Target, a bacterial nucleic acid-binding protein: MRIIVSDSSCLIDLHKARLHLDVLTLPFTFVVPQPLYDRELLSIPPREREMMVARGMQVQRLTGEETQRAQDYANRFLPLAVYDCFALVLAEVNDNSMLLTGDGNLRKVAEGHDVETHGVLWAVDQMEAHTEISVRVLLDALQLYEKDPMVWLPAAELRRRIKALERRLYD

Starting binder, a 116-residue nanobody (VHH): EVKLVESGGGLVQPGGSLRLSCAASGSISSLYYMGWYRQTPGKQRDLVADITPGGSTFYGDSVKGRFTISRDNTKNTVYLQMNSLKPEDTAVYYCYGIDRASNEYWGQGTQVTVSS

The site was largely helical, with the target's hydrophobic Leu21 and Met51 lying among the charged Arg18, Asp22, Arg47, Glu48 and Arg55. The starting binder met it with all three complementarity-determining regions (CDRs) and part of its framework. Residues are numbered sequentially along each chain, not by an antibody scheme.

Each swap was made in the working design, meaning the best binder up to that point. All structures and binding effects, however plausible, were computed rather than measured.

## Design 1: Glu104 to Trp

The binder's Glu104, in CDR3, lay against target Arg47 and formed a salt bridge with it. For this binder, Glu104 to Trp was predicted to hinder binding severely. The variant could not be placed reliably on the target. Removing a charge pair while adding a bulky ring was the likely cause, and the swap was discarded.

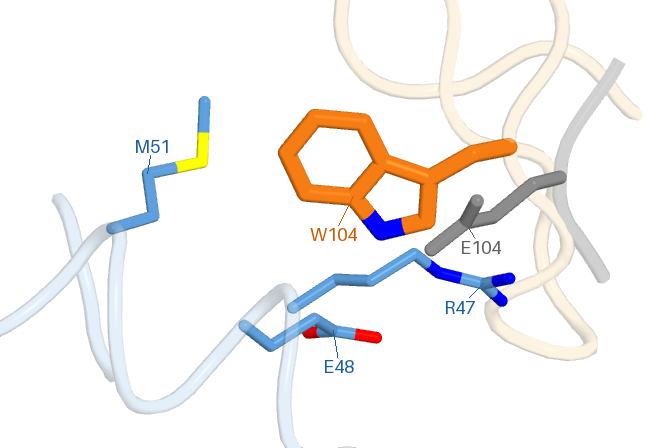
Glu104 to Trp, with the old side chain in gray, the new one in orange and target Arg47, Glu48 and Met51 in blue. Each close-up shows one of several predicted models, with close polar atoms joined by dashes; the text follows the consensus of the predictions, so the two can differ.

## Design 2: Tyr33 to Leu

In CDR1, Tyr33 contacted target Leu21 and Met51 and hydrogen-bonded to the backbone of target Arg18. Bearing Leu here, the binder was predicted to bind more strongly, and this became the working design.

Leu33 gave up the hydrogen bond but kept the hydrophobic contacts. Elsewhere in the binder, Thr52 reached target Leu21, Ser56 gained contact with target Asp22 and a backbone hydrogen bond to target Arg55, and Trp106 left target Arg47. The smaller side chain may have let CDR2 settle closer.

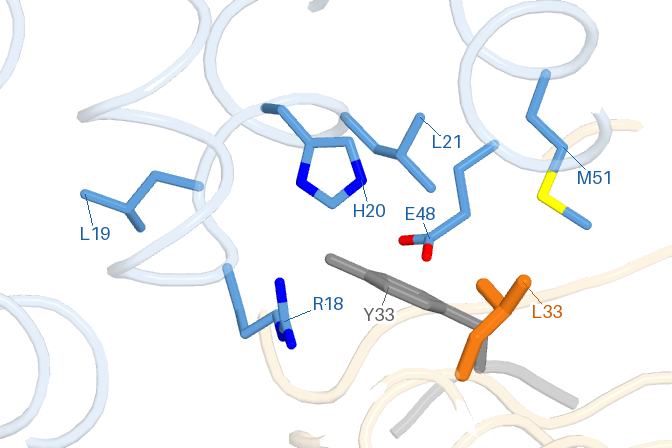
Tyr33 to Leu, with target Arg18, Leu21 and Met51.

## Design 3: Tyr32 to His

In the working design, Tyr32 of CDR1 rested against target Arg18, His20 and Leu21, with a hydrogen bond to His20. The prediction for Tyr32 to His was that binding went down. His32 retained only the Arg18 contact, probably because its shorter ring could not span the patch. A new hydrogen bond from binder Ser102 to target Arg18 did not compensate.

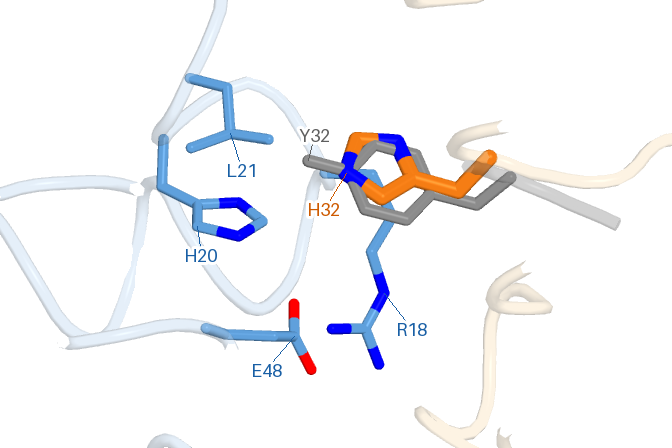
Tyr32 to His, with target Arg18, His20 and Leu21.

## Design 4: Tyr32 to Ile

The same Tyr32, spanning target Arg18, His20 and Leu21, was next changed to Ile. Our calculations indicated that this swap disfavored complex formation. Like His, Ile touched only Arg18. The shared loss suggested that the position depended on the reach and hydroxyl of Tyr, which was retained.

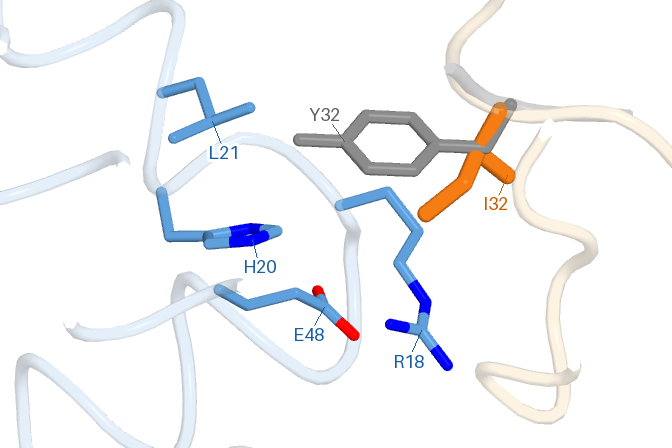
Tyr32 to Ile, with target Arg18, His20 and Leu21.

## Design 5: Ser102 to Ile

Ser102 in CDR3 contacted target Pro45 and hydrogen-bonded to target Glu48. The predicted outcome of Ser102 to Ile for target engagement was a large loss. Ile102 lay against target Arg18 instead, binder Tyr96 and Ile98 both lost target Met51, and binder Ser56 lost target Asp22. A branched, nonpolar group in this small polar position seemed to unsettle the wider interface.

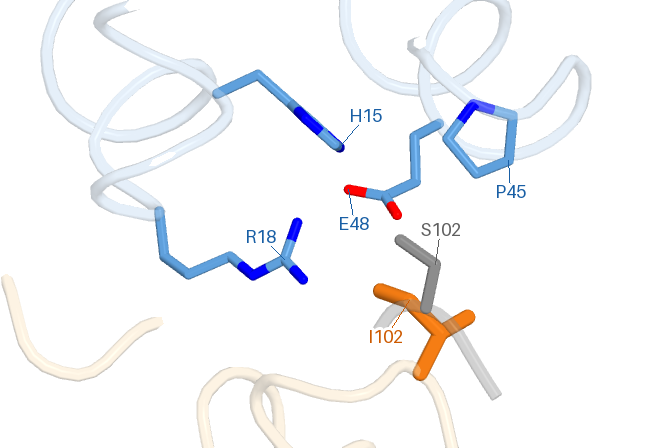
Ser102 to Ile, with target Arg18, Pro45 and Glu48.

## Design 6: Glu104 to Gln

Binder Glu104, the salt-bridge partner of target Arg47, was replaced by its neutral amide. In the model, Glu104 to Gln hindered binding. Gln104 hydrogen-bonded to Arg47, but the salt bridge and packing were gone. Because Glu and Gln are nearly the same size, the result pointed to the value of the negative charge.

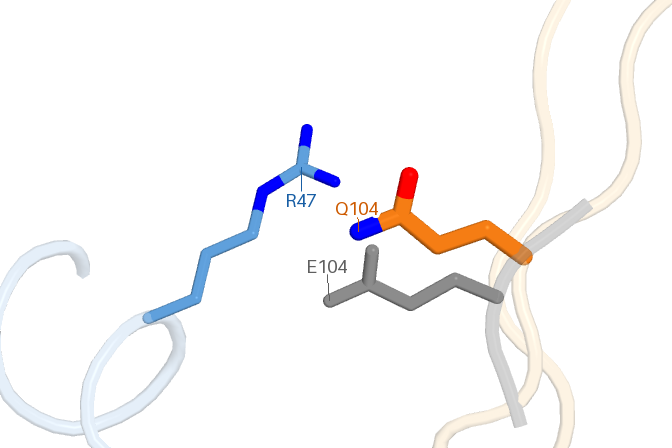
Glu104 to Gln, beside target Arg47.

## Design 7: Ala101 to Ile

Ala101 in CDR3 only grazed target Arg18. Bearing the Ala101 to Ile swap, the binder was expected to bind with about the same strength. Ile101 remained just as marginal, suggesting that its extra carbons found no surface to cover. The working design kept Ala.

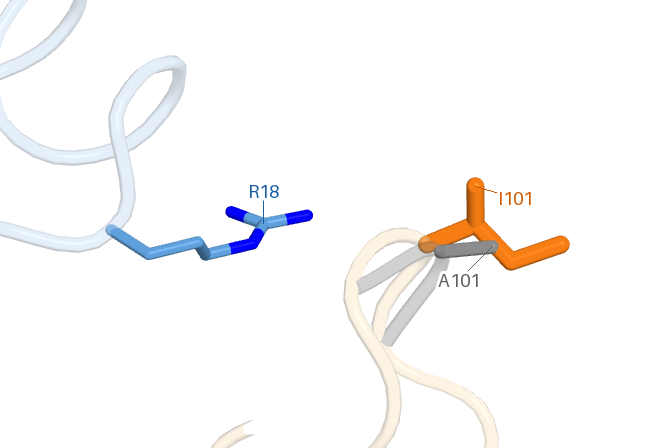
Ala101 to Ile, near target Arg18.

## Design 8: Phe58 to Tyr

Phe58 in CDR2 lay against target Ala54 and Arg55. For Phe58 to Tyr, predicted binding was essentially flat. Tyr58 made the same contacts, so the ring probably did the work and the hydroxyl added little. The swap was not carried forward.

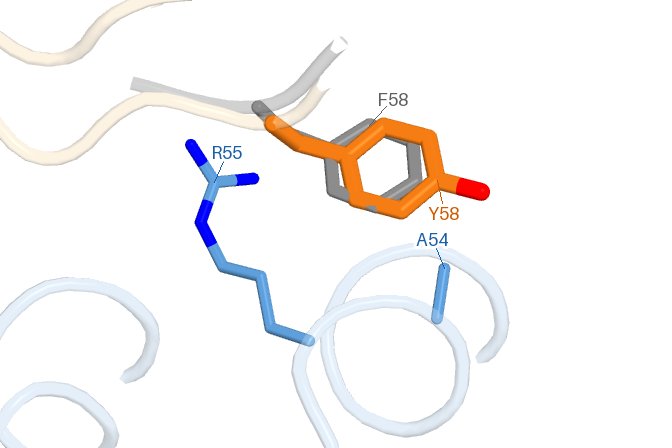
Phe58 to Tyr, with target Ala54 and Arg55.

## Design 9: Ser56 to Trp

Ser56 in CDR2 touched target Asp22 and made hydrogen bonds, including a backbone bond, with target Arg55. Calculations indicated that Ser56 to Trp disfavored the complex. Trp56 merely brushed Asp22 and lost the Arg55 bonds. Binder Thr52 also lost its contact with target Leu21 and its hydrogen bond to Asp22, although binder Ser102 gained one to target Arg18. The indole was probably too large for CDR2 to stay close.

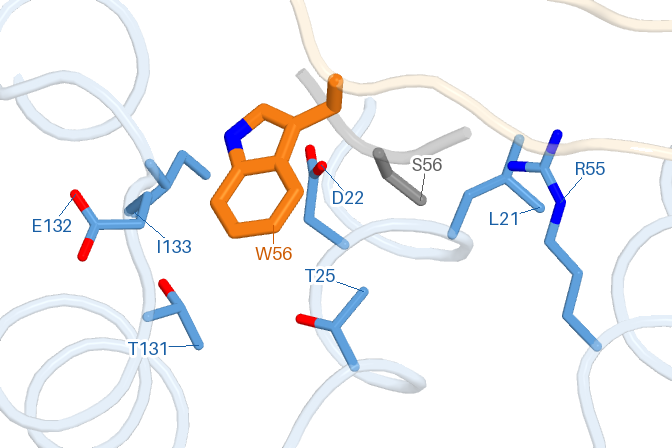
Ser56 to Trp, with target Leu21, Asp22, Thr25 and Arg55.

## Design 10: Ser56 to Asp

Binder Ser56, in contact with target Asp22 and Arg55, was then changed to Asp. The computed outcome for engagement of the target was a loss. Asp56 touched target Thr25 and sat close to Asp22 without pairing with Arg55. Repulsion between the carboxylates was a likely reason, and Ser stayed.

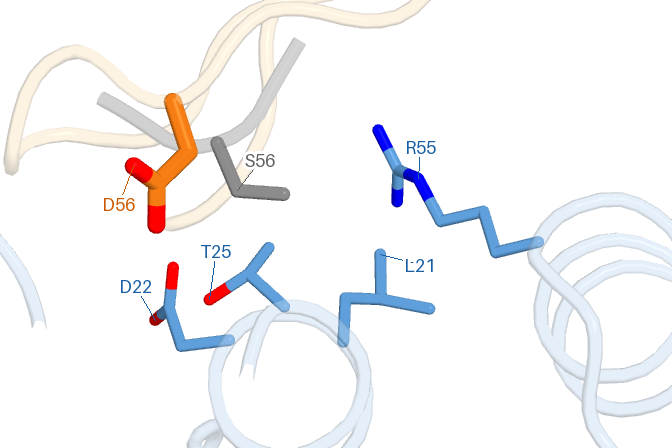
Ser56 to Asp, with target Asp22, Thr25 and Arg55.

## Design 11: Leu33 to Phe

Leu33, introduced earlier into CDR1, contacted target Leu21 and Met51. For this binder, Leu33 to Phe was predicted to hinder binding. Phe33 kept those partners, but binder Ser56 lost contact with target Asp22. With both Tyr and Phe ranking below Leu, an aromatic ring appeared to fit this patch less well than a compact aliphatic group.

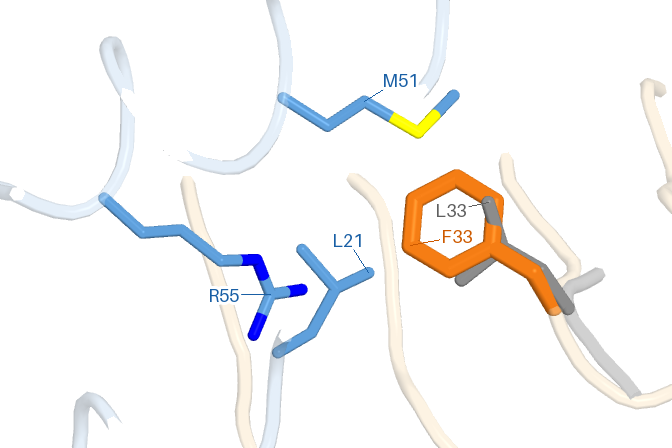
Leu33 to Phe, with target Leu21, Met51 and Arg55.

## Design 12: Glu104 to Pro

This swap again replaced binder Glu104, which paired with target Arg47. Bearing Pro here, the binder was predicted to bind less strongly. Pro104 made no lasting contact with the target. As with Gln and Trp, the missing salt bridge offered an explanation, and proline may also have constrained the backbone.

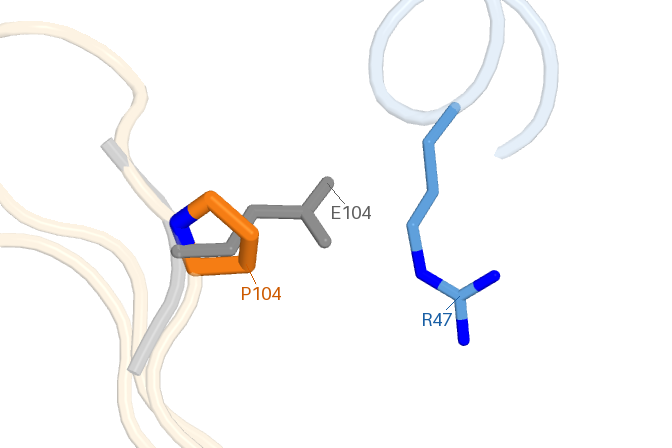
Glu104 to Pro, near target Arg47.

## Design 13: Asp50 to Lys

Asp50 in CDR2 formed a salt bridge with target Arg55. The prediction for Asp50 to Lys was that binding fell sharply. No dependable arrangement of the complex emerged, so new contacts could not be assigned. A longer, positive side chain facing Arg55 presumably turned attraction into repulsion.

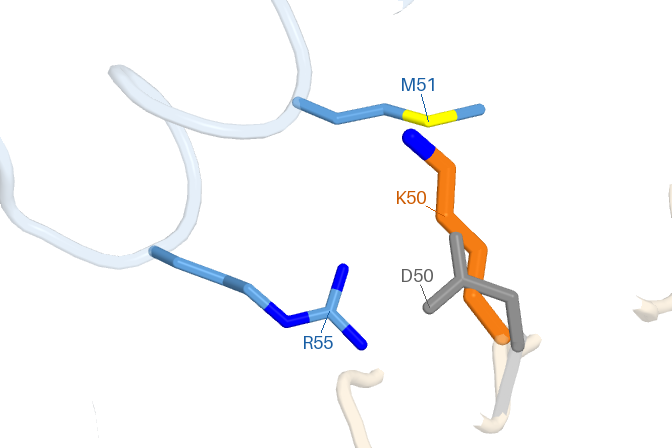
Asp50 to Lys, laid onto the working design's pose, with target Met51 and Arg55.

## Design 14: Tyr96 to Met

Tyr96 in CDR3 contacted target Arg47 and Met51 and hydrogen-bonded to the former. Our calculations indicated that Tyr96 to Met was roughly neutral toward complex formation. Met96 kept only a glancing contact with Met51, and the contacts did not explain why this cost so little. The working design kept Tyr.

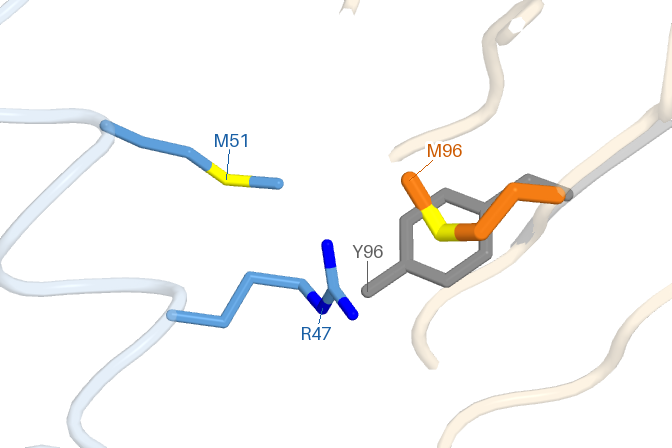
Tyr96 to Met, with target Arg47 and Met51.

## Design 15: Thr52 to Ile

Thr52 in CDR2 sat against target Leu21 and Asp22, hydrogen-bonding to the latter. The predicted outcome of Thr52 to Ile was no appreciable change in engagement. Ile52 kept the packing without the hydrogen bond. Binder Ser56 lost its contact with target Asp22 and its backbone bond to target Arg55, and binder Glu104 lost its packing against target Arg47. Added hydrophobic surface may have offset these losses, but the swap was not adopted.

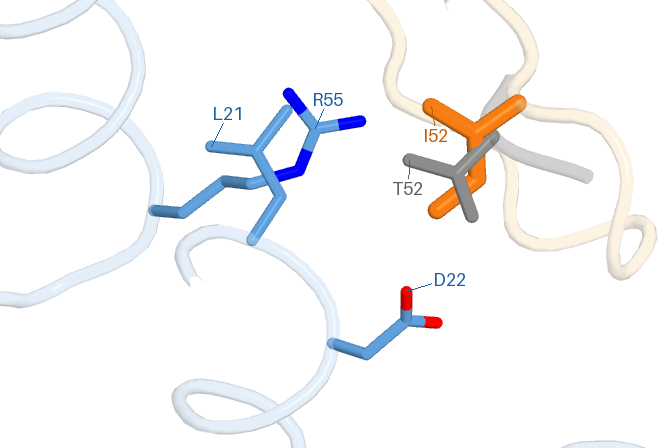
Thr52 to Ile, with target Leu21, Asp22 and Arg55.

## Design 16: Thr52 to Tyr

The same Thr52, beside target Leu21 and Asp22, was changed to Tyr. For this binder, the swap greatly hindered predicted binding. The model gave no trustworthy placement on the target. Since Ile had been tolerated, the size of the ring was a likelier cause than loss of the Thr hydrogen bond.

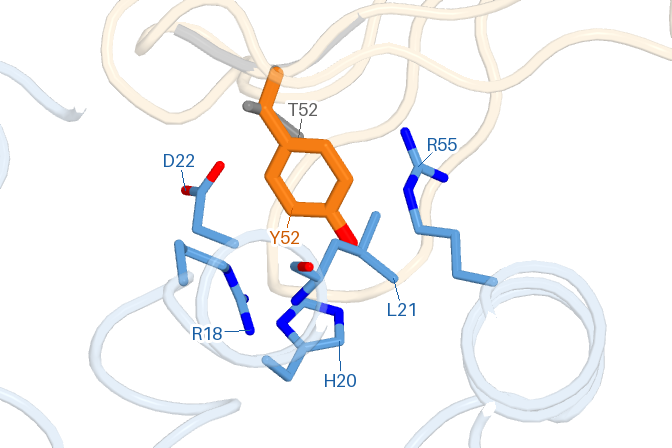
Thr52 to Tyr, laid onto the working design's pose, with target Leu21, Asp22 and Arg55.

## Design 17: Pro53 to Tyr

Pro53 in CDR2 made only faint contact with target Val137. Bearing the Pro53 to Tyr swap, the binder was predicted to bind far more strongly, and it became the working design. Tyr53 packed against Val137, while binder Ser56 gained a hydrogen bond to target Asp22 and lost its backbone bond to target Arg55. The ring probably covered hydrophobic surface that Pro could scarcely reach, although freeing the backbone may also have contributed.

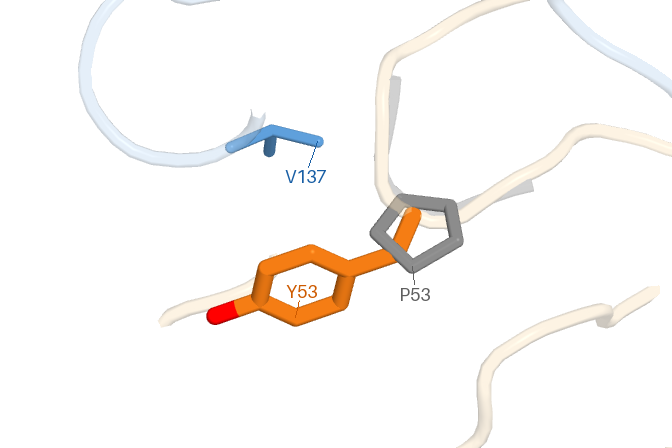
Pro53 to Tyr, beside target Val137.

## The final design and the target's preferences

The best design combined Tyr33 to Leu with Pro53 to Tyr and ranked far above the starting binder, with a confidently predicted interface.

Final binder: EVKLVESGGGLVQPGGSLRLSCAASGSISSLYLMGWYRQTPGKQRDLVADITYGGSTFYGDSVKGRFTISRDNTKNTVYLQMNSLKPEDTAVYYCYGIDRASNEYWGQGTQVTVSS

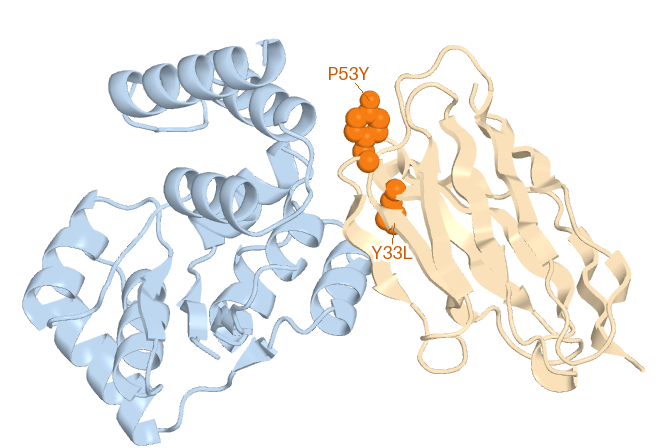
The whole final complex, with the target in pale blue, the binder in pale orange and the changed side chains, Leu33 and Tyr53, as orange spheres.

The predictions favored hydrophobic side chains matched to the available space: a compact Leu at binder position 33 against target Leu21 and Met51, and a larger Tyr at 53 against target Val137. They also favored acids at binder positions 50 and 104, paired with target Arg55 and Arg47 respectively, and Tyr at 32 across target Arg18, His20 and Leu21. Small, polar Ser was preferred at binder positions 56 and 102, facing target Asp22 and Glu48.

The binder tolerated Thr or Ile at 52, Phe or Tyr at 58, Tyr or Met at 96, and Ala or Ile at 101. The predictions argued against aromatic rings at 33 or 52, shorter side chains at 32, bulk or negative charge at 56, a branched hydrophobic group at 102, charge reversal at 50 and loss of the acid at 104.